# Fitting a helical minibinder to a PLAT domain-containing protein

How can a binder cover exposed nonpolar side chains while accommodating the positive charges among them? This site on a PLAT domain-containing protein from Bacteroidales poses that problem, mixing isoleucine, valine, leucine and methionine with arginine and lysine across its strands and loops.

Target sequence: MTRSTVSSCHSLKIIPLSRVSRFARIKSRVVMLILGSEDDAVAVPGSVKVSTTSDNGIIKKKITFERSDVSDSTADALEGYKVSRLIATYVDESGKRRVAGSPDWPLSLDYSIGDGVFSVTLQGEDTAPDAFLMD

The starting minibinder has 80 residues: GFSRAQNRRMHRRFLRALDELRRRDGELAPMVLRERRRMEKAFRRHGSLPAAIAHVYPGVPDPEWREVMEVLSLSIAARA

The predicted pose of the binder on its target:
Amino acid sequence: MTRSTVSSCHSLKIIPLSRVSRFARIKSRVVMLILGSEDDAVAVPGSVKVSTTSDNGIIKKKITFERSDVSDSTADALEGYKVSRLIATYVDESGKRRVAGSPDWPLSLDYSIGDGVFSVTLQGEDTAPDAFLMD
Amino acid sequence: GFSRAQNRRMHRRFLRALDELRRRDGELAPMVLRERRRMEKAFRRHGSLPAAIAHVYPGVPDPEWREVMEVLSLSIAARA
């Protein structure tokens, strides 16, 4: 059985797993202890799309967004994420903060450049929907 | 340590997080209400979130709950 959803979200942030010292979950809720603060994804407003595909208990997650600041420093930051295991947080359509990825099921990042923008994709698999962040 | 005002803010954030969990996960509500009451009593006695957690923590039988309570308190303290 396959099921897919797509939603527009905002306030996307990225956290390399190397900065997550504790990760605790109960039911649909997650709390984390991180070193420093979450990194702003610096997404073009309105460009953040969160999608999931559920197939036989495996959930494939994808978050896409754009960055319009095509520069060497942006490319360097994205290259750093590209080689890292990641967690993302975002605010969903109902205004709730969500957590995508976990230490056991991290997200990975890839990107492309075209027409003056970076097109960025975070993706991974999981056994559960995106959690709600306890904060 | 943290000031009195910092500890009160941290405790409020801790309780808000528990209240949100209770609202969103109804099957957890009895357990969350019990731990909330224990935290209120401990905080009234000790005046600090770290001390209140240290008092309550050993009596929490569910290891997932214990881990969540511990990480939540540490996360709140790190942001204080």
């Amino acid at each position: 059985m396959t099921r897919s959803t797509v939603s527009s979200c905002h306030s996307l942030k990225i956290i390399p797993l190397s900065r997550v010292s504790r990760f605790a979950r109960i039911k649909s809720r997650v709390v984390m202890l991180i070193l420093g603060s979450e990194d702003d994804a610096v997404a073009v407003p309105g460009s953040v799309k969160v999608s999931t595909t559920s197939d036989n208990g495996i959930i494939k997650k994808k978050i896409t967004f754009e960055r319009s600041d095509v520069s060497d420093s942006t490319a360097d930051a994205l290259e750093g994420y590209k080689v890292s295991r990641l967690i993302a947080t975002y605010v969903d359509e109902s205004g709730k903060r969500r957590v995508a990825g976990s230490p056991d099921w991290p997200l990975s990042l890839d990107y492309s450049i075209g027409d003056g923008v970076f097109s960025v994709t975070l993706q991974g698999e999981d056994t559960a929907p995106d959690a709600f962040l306890m904060d | 340590g943290f000031s009195r005002a910092q500890n009160r803010r941290m405790h409020r954030r801790f309780l808000r997080a528990l209240d949100e969990l209770r609202r969103r996960d109804g099957e957890l509500a009895p357990m969350v209400l019990r731990e909330r009451r224990r935290m209120e009593k401990a905080f009234r006695r000790h005046g600090s979130l770290p001390a209140a957690i240290a008092h309550v923590y050993p009596g929490v039988p569910d290891p997932e709950w214990r881990e969540v309570m511990e990480v939540l308190s540490l996360s709140i303290a790190a942001r204080a």

Initially, the binder's fourth helix lies against the target's strands, while its first two helices reach target I26, K27 and R29. All structures and rankings here come from model predictions, with none measured by experiment.

## Round 1: W to L at position 65, V to F at position 68

What happens when helix 4 gives up one aromatic side chain and acquires another? The variant ranks better than the start, and both replacements carry forward.

Binder L65 touches target I26, as the tryptophan does. F68 keeps valine's contacts with target A24, I26 and M134, loses R25, and adds R29, V30 and V31. Binder E64 also meets target I26. The ring plausibly covers the strands more fully, although neither replacement is tested alone.

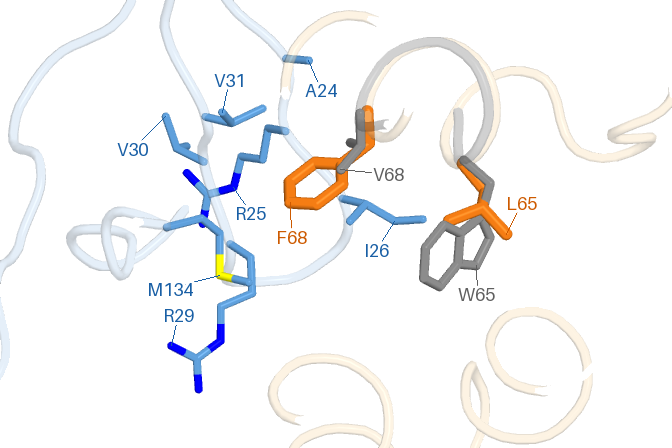
V to F at position 68 and W to L at position 65, with old side chains gray, new ones orange and target residues, including I26, V31 and M134, blue. Dashes in these pictures mark polar contacts in a single prediction; the discussion ignores those that don't recur across predictions.

## Round 2: D to F at position 25, E to I at position 67, L to F at position 72

Does the binder benefit from phenylalanine in its first connecting loop, plus isoleucine and phenylalanine in helix 4? It ranks far worse than the best design so far.

Beforehand, binder D25 touches target K27, binder E67 forms a salt bridge with target R22, and binder L72 rests on target V31. The variant has no reliable placement. Removing acids beside basic residues could hurt, as could crowding at position 72.

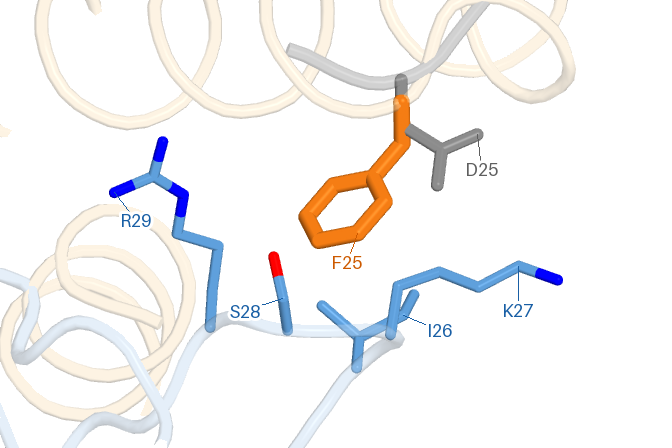
D to F at position 25, overlaid on the earlier pose beside target I26, K27, S28 and R29.

## Round 3: L to V at position 65, L to F at positions 72 and 74

How does helix 4 fare when one leucine shrinks and two become aromatic? The ranking is far worse.

The leucines at 65, 72 and 74 cover target I26, V31 and L33, respectively. With them replaced, the binder's position is uncertain. All the new side chains are nonpolar, which suggests a problem of shape.

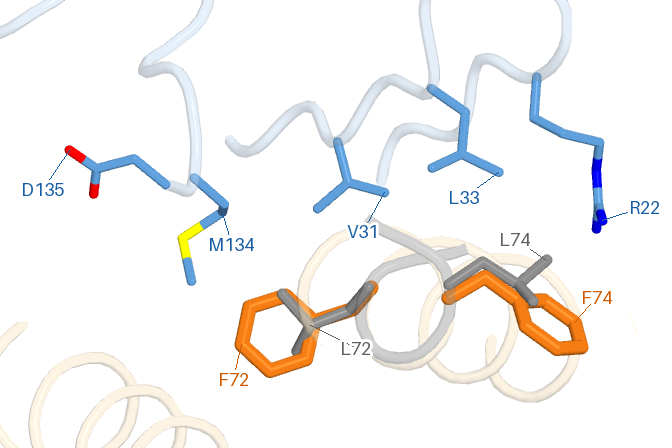
L to F at positions 72 and 74, near target R22, V31, L33 and M134.

## Round 4: F to Y at position 68, E to Y at position 70, V to Q at position 71

What do two tyrosines and a glutamine do for helix 4? Together they rank far worse.

In the best design so far, F68 and V71 cover the patch around target A24 and V31, while binder E70 pairs with target R22. No dependable complex emerges for the variant. Burying polar groups without hydrogen-bond partners may be costly, and so may removing the acid.

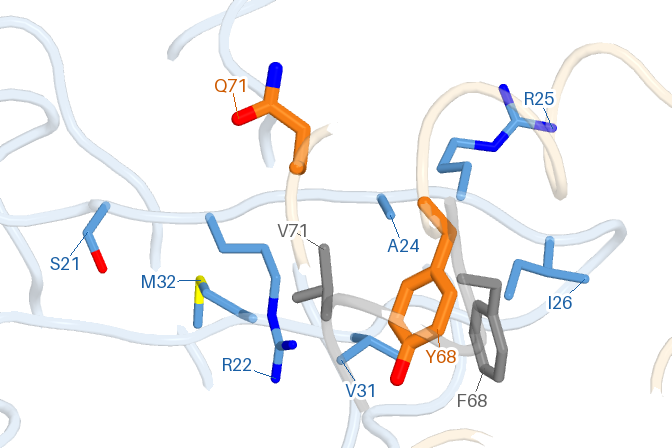
F to Y at position 68 and V to Q at position 71, with target R22, A24, I26 and V31.

## Round 5: R to D at position 24, E to Y at position 27, V to W at position 71

Where does a charge reversal in helix 1, with new rings in helices 2 and 4, leave the design? It ranks far worse.

Aspartate could relieve repulsion between binder R24 and target R29. However, tyrosine cannot reproduce binder E27's salt bridge with target K27, and tryptophan may overfill valine's place against target R22, A24, V31 and M32. The modelled arrangement is too uncertain to distinguish these effects.

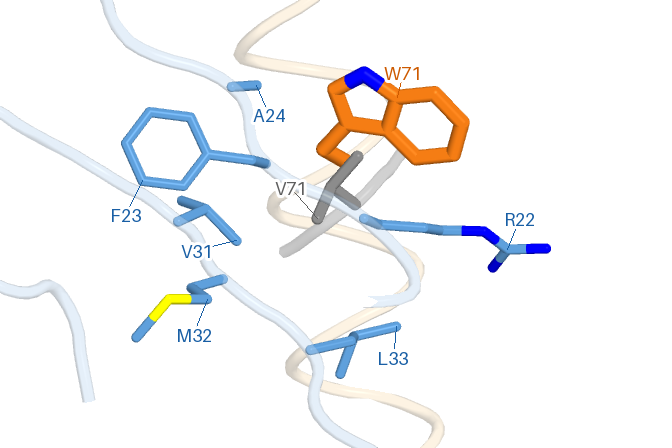
V to W at position 71, with target R22, A24, V31 and M32.

## Round 6: E to Q at position 20

Does swapping this helix 1 acid for its amide matter? The ranking is about the same, and glutamate stays.

Binder E20 forms a salt bridge with target R29 and lies against M134, whereas glutamine only grazes them. Binder F68 gains contact with target R25. The salt bridge appears dispensable, perhaps because water competes for these charges.

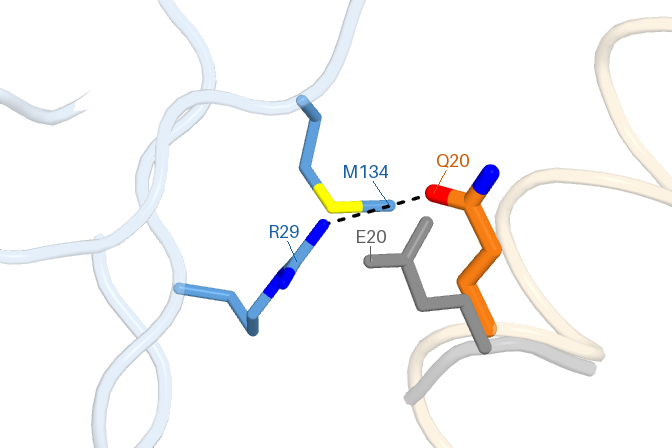
E to Q at position 20, beside target R29 and M134.

## Round 7: V to K at position 71

What follows when lysine alone replaces this helix 4 valine? The design ranks far worse.

Valine sits against target R22, A24, V31 and M32, but the lysine variant cannot be placed with confidence. A likely reason is that it brings a positive charge onto a largely nonpolar patch beside an arginine.

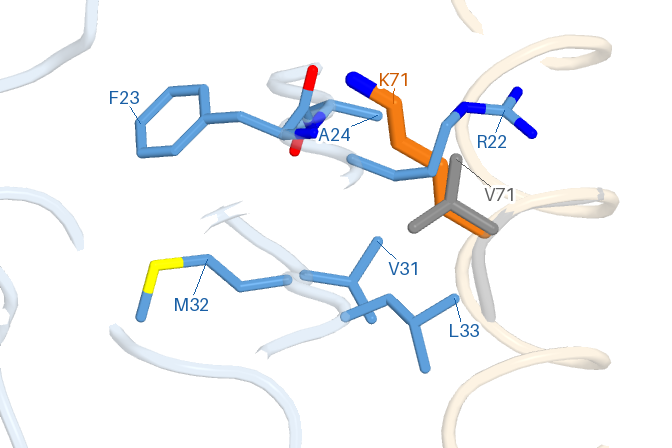
V to K at position 71, overlaid on the earlier pose near target R22, A24, V31 and M32.

## Round 8: L to Q at position 21, A to I at position 78

How does glutamine in helix 1 combine with isoleucine near the end of helix 4? The pair ranks far worse.

Binder L21 contacts target I26 and R29, while binder A78 only brushes target L33. The variant yields no trustworthy contacts to compare. Losing leucine's nonpolar surface is a plausible cause, though this round cannot isolate it.

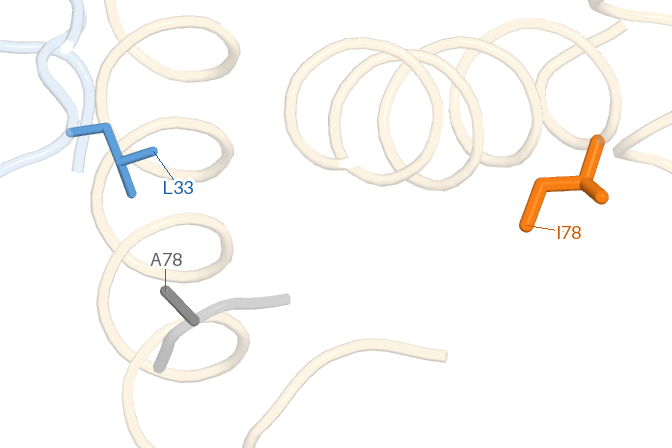
A to I at position 78, overlaid on the earlier pose beside target L33.

## Round 9: D to E at position 25

What difference does one extra methylene make in the loop after helix 1? The variant ranks better and becomes the best design so far.

Aspartate simply lies against target K27. Glutamate keeps that contact, hydrogen-bonds to the side chain and backbone of target S28, and rests against target R29, forming a salt bridge. The charge is unchanged, so the gain probably comes from reach.

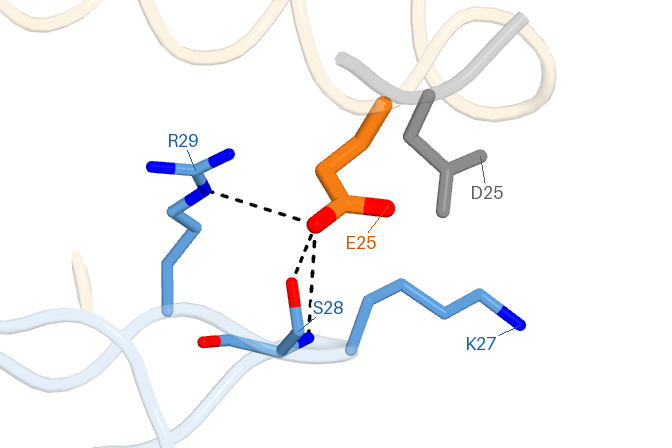
D to E at position 25, with target K27, S28 and R29.

## Round 10: A to I at position 17, Y to A at position 57, S to V at position 75

What comes of isoleucine in helix 1, alanine in helix 3 and valine in helix 4? This combination ranks better, and all three are kept.

Binder A17 scarcely reaches target M134, while isoleucine settles against M134 and D135. Binder S75 skims target V31, M32 and L33, while valine makes steady contact with L33. Position 57 has no consistent target contact in either form.

Elsewhere, binder E67 gains target A24, binder E70 loses its salt bridge to target R22, and binder V71 leaves target M32. Added nonpolar coverage may explain the result, but the credit belongs to the set.

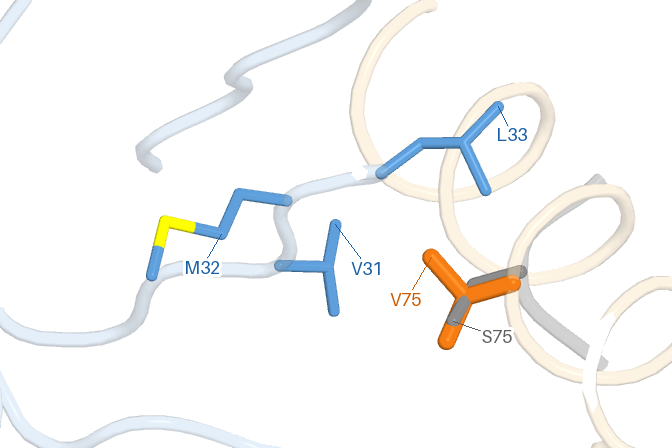
S to V at position 75, with target V31, M32 and L33.

## Round 11: E to F at position 67

How does a ring compare with an acid here on helix 4? The two rank about equally, so glutamate remains.

Phenylalanine gives up the salt bridge to target R22 but still touches target A24, which binder F68 now meets too. Nonpolar contact may offset the lost charge pair.

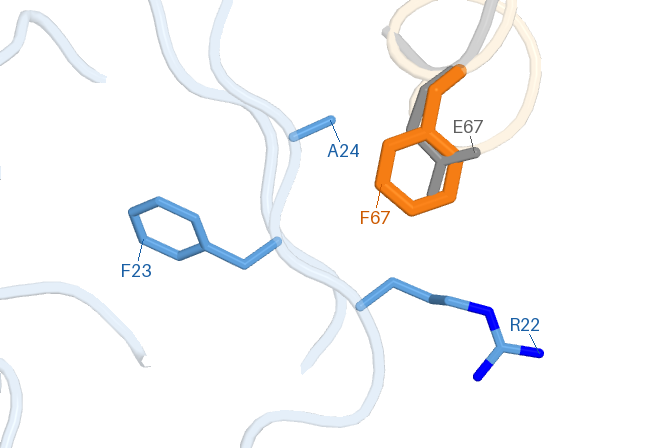
E to F at position 67, beside target R22, F23 and A24.

## Round 12: E to M at position 20, L to V at position 21, A to I at position 78

Do methionine and valine in helix 1, with isoleucine in helix 4, suit the site? The variant ranks worse than the best design so far.

Methionine preserves glutamate's contact with target M134, and isoleucine reaches target L33 more fully than alanine. Valine, however, hardly meets leucine's partners, target I26 and R29. Binder F68 trades target M134 for A24, while binder I17 and E64 lose target D135 and I26, respectively. Shortening position 21 may loosen the interface, though the other replacements could contribute.

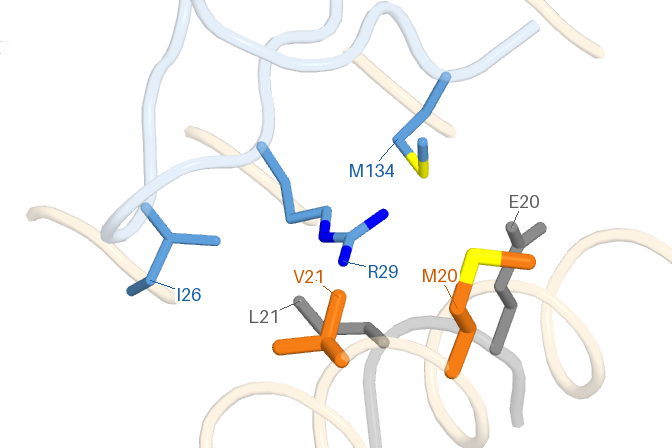
L to V at position 21 and E to M at position 20, with target I26, R29 and M134.

## Round 13: E to R at position 20

What does reversing this helix 1 charge do? It leaves the ranking essentially unchanged and is not kept.

Like glutamate, arginine lies against target M134, and it adds a hydrogen bond to the backbone of target D135. Together with round 6, this suggests that charge matters little here.

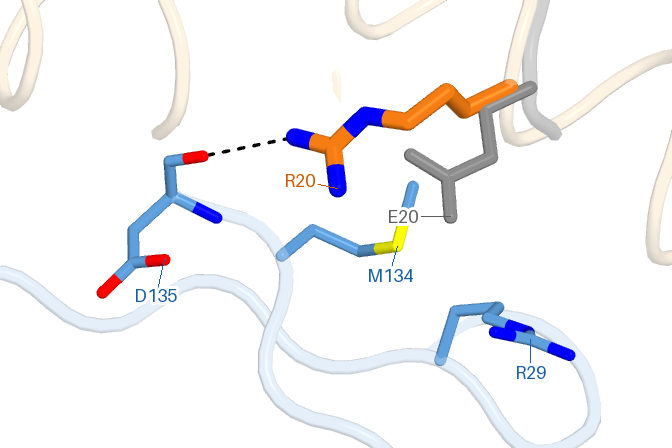
E to R at position 20, near target R29, M134 and D135.

## Round 14: D to V at position 62

How does the design respond to valine in the loop before helix 4? It ranks far worse.

Aspartate only grazes target I26, and valine has no steady partner, so direct contacts do not explain the drop. Elsewhere, binder I17 and E64 lose target D135 and I26, respectively, and binder E25 loses its hydrogen bond to the target S28 backbone. Aspartate often stabilizes turns and helix starts, so the effect may be structural.

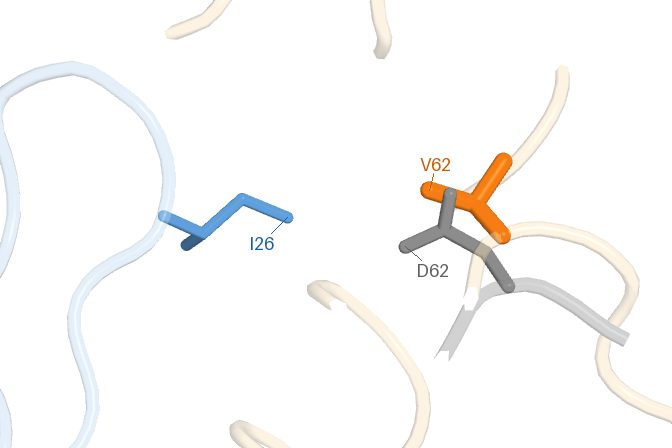
D to V at position 62, with target I26.

## Round 15: V to D at position 71

Can an acid stand in for this helix 4 valine? The result ranks far worse.

Of valine's partners, target R22, A24 and V31, aspartate retains only A24. Binder E67 loses target A24 and its salt bridge to R22, and binder F68 trades target R29 for A24. Binder V75 and A78 gain target V31 and L33, respectively, without rescuing the design. Since lysine also ranks far worse, this spot seems to disfavor either charge.

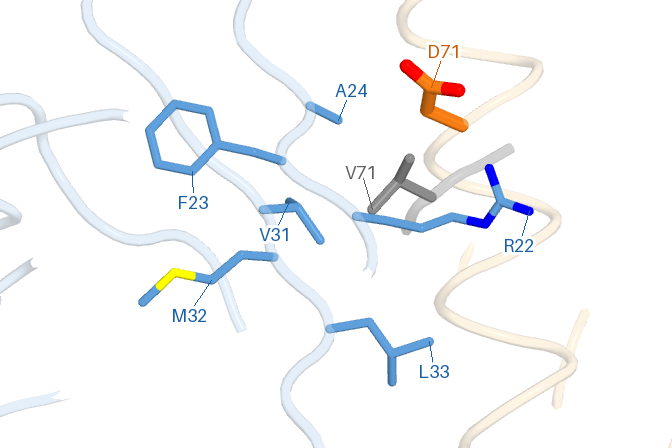
V to D at position 71, with target R22, A24, V31 and L33.

## Round 16: L to H at position 21, E to D at position 27, L to F at position 72

What is the effect of histidine in helix 1, aspartate in helix 2 and phenylalanine in helix 4? Against the best design so far, they rank far worse.

Histidine keeps leucine's contact with target I26 but loses R29. The shorter acid loses a faint contact with target K27, and phenylalanine adds target M134 to leucine's V31. Helix 1 also changes partners: binder I17 and E20 leave target D135 and M134 for R29, while binder R24 meets target K27. This suggests a shifted fit that cannot be assigned to one replacement.

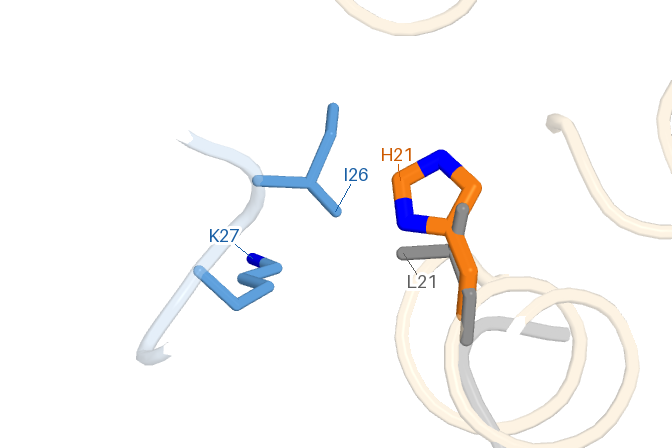
L to H at position 21, with the old binder overlaid on the new pose near target I26 and K27.

## The resulting design

The round 10 design is the best overall, ranking far better than the start with a confidently predicted interface. It carries I17, E25, A57, L65, F68 and V75.

Its sequence is: GFSRAQNRRMHRRFLRILDELRRREGELAPMVLRERRRMEKAFRRHGSLPAAIAHVAPGVPDPELREFMEVLSLVIAARA

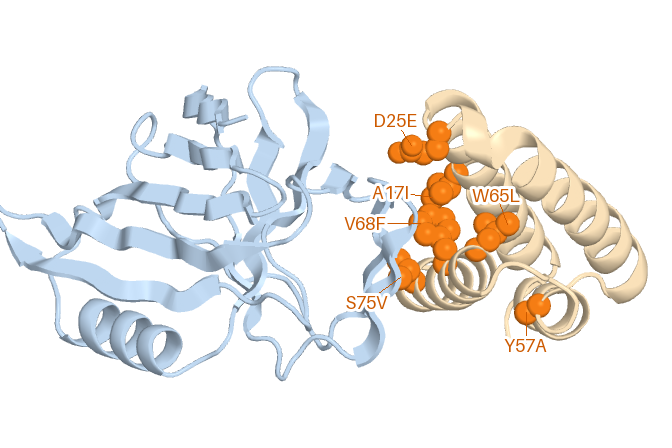
The whole final complex, with the target pale blue, the binder pale orange and side chains that differ from the start as orange spheres.

## What this target wants from a binder

The predictions favor a closely fitted nonpolar face. On helix 4, an aromatic F68 spans target I26, R29, V31 and M134, beside a compact V71 against target R22, A24 and V31. Aliphatic side chains extend that face: binder L21, L28 and L65 cover target I26, while binder L72, L74 and V75 cover target V31 and L33. Binder I17 reaches target M134.

Around this face, the predictions favor an acid at binder position 25 long enough to reach target S28 and R29. Other charge pairs seem less important, since binder position 20 tolerates glutamine or arginine and position 67 tolerates phenylalanine.

The clearest things to avoid are a charge at binder position 71 and valine in place of binder D62. Replacing L21, or introducing phenylalanine at 72 or glutamine or tryptophan at 71, also accompanies worse rankings, although those binder replacements are tested only in combination.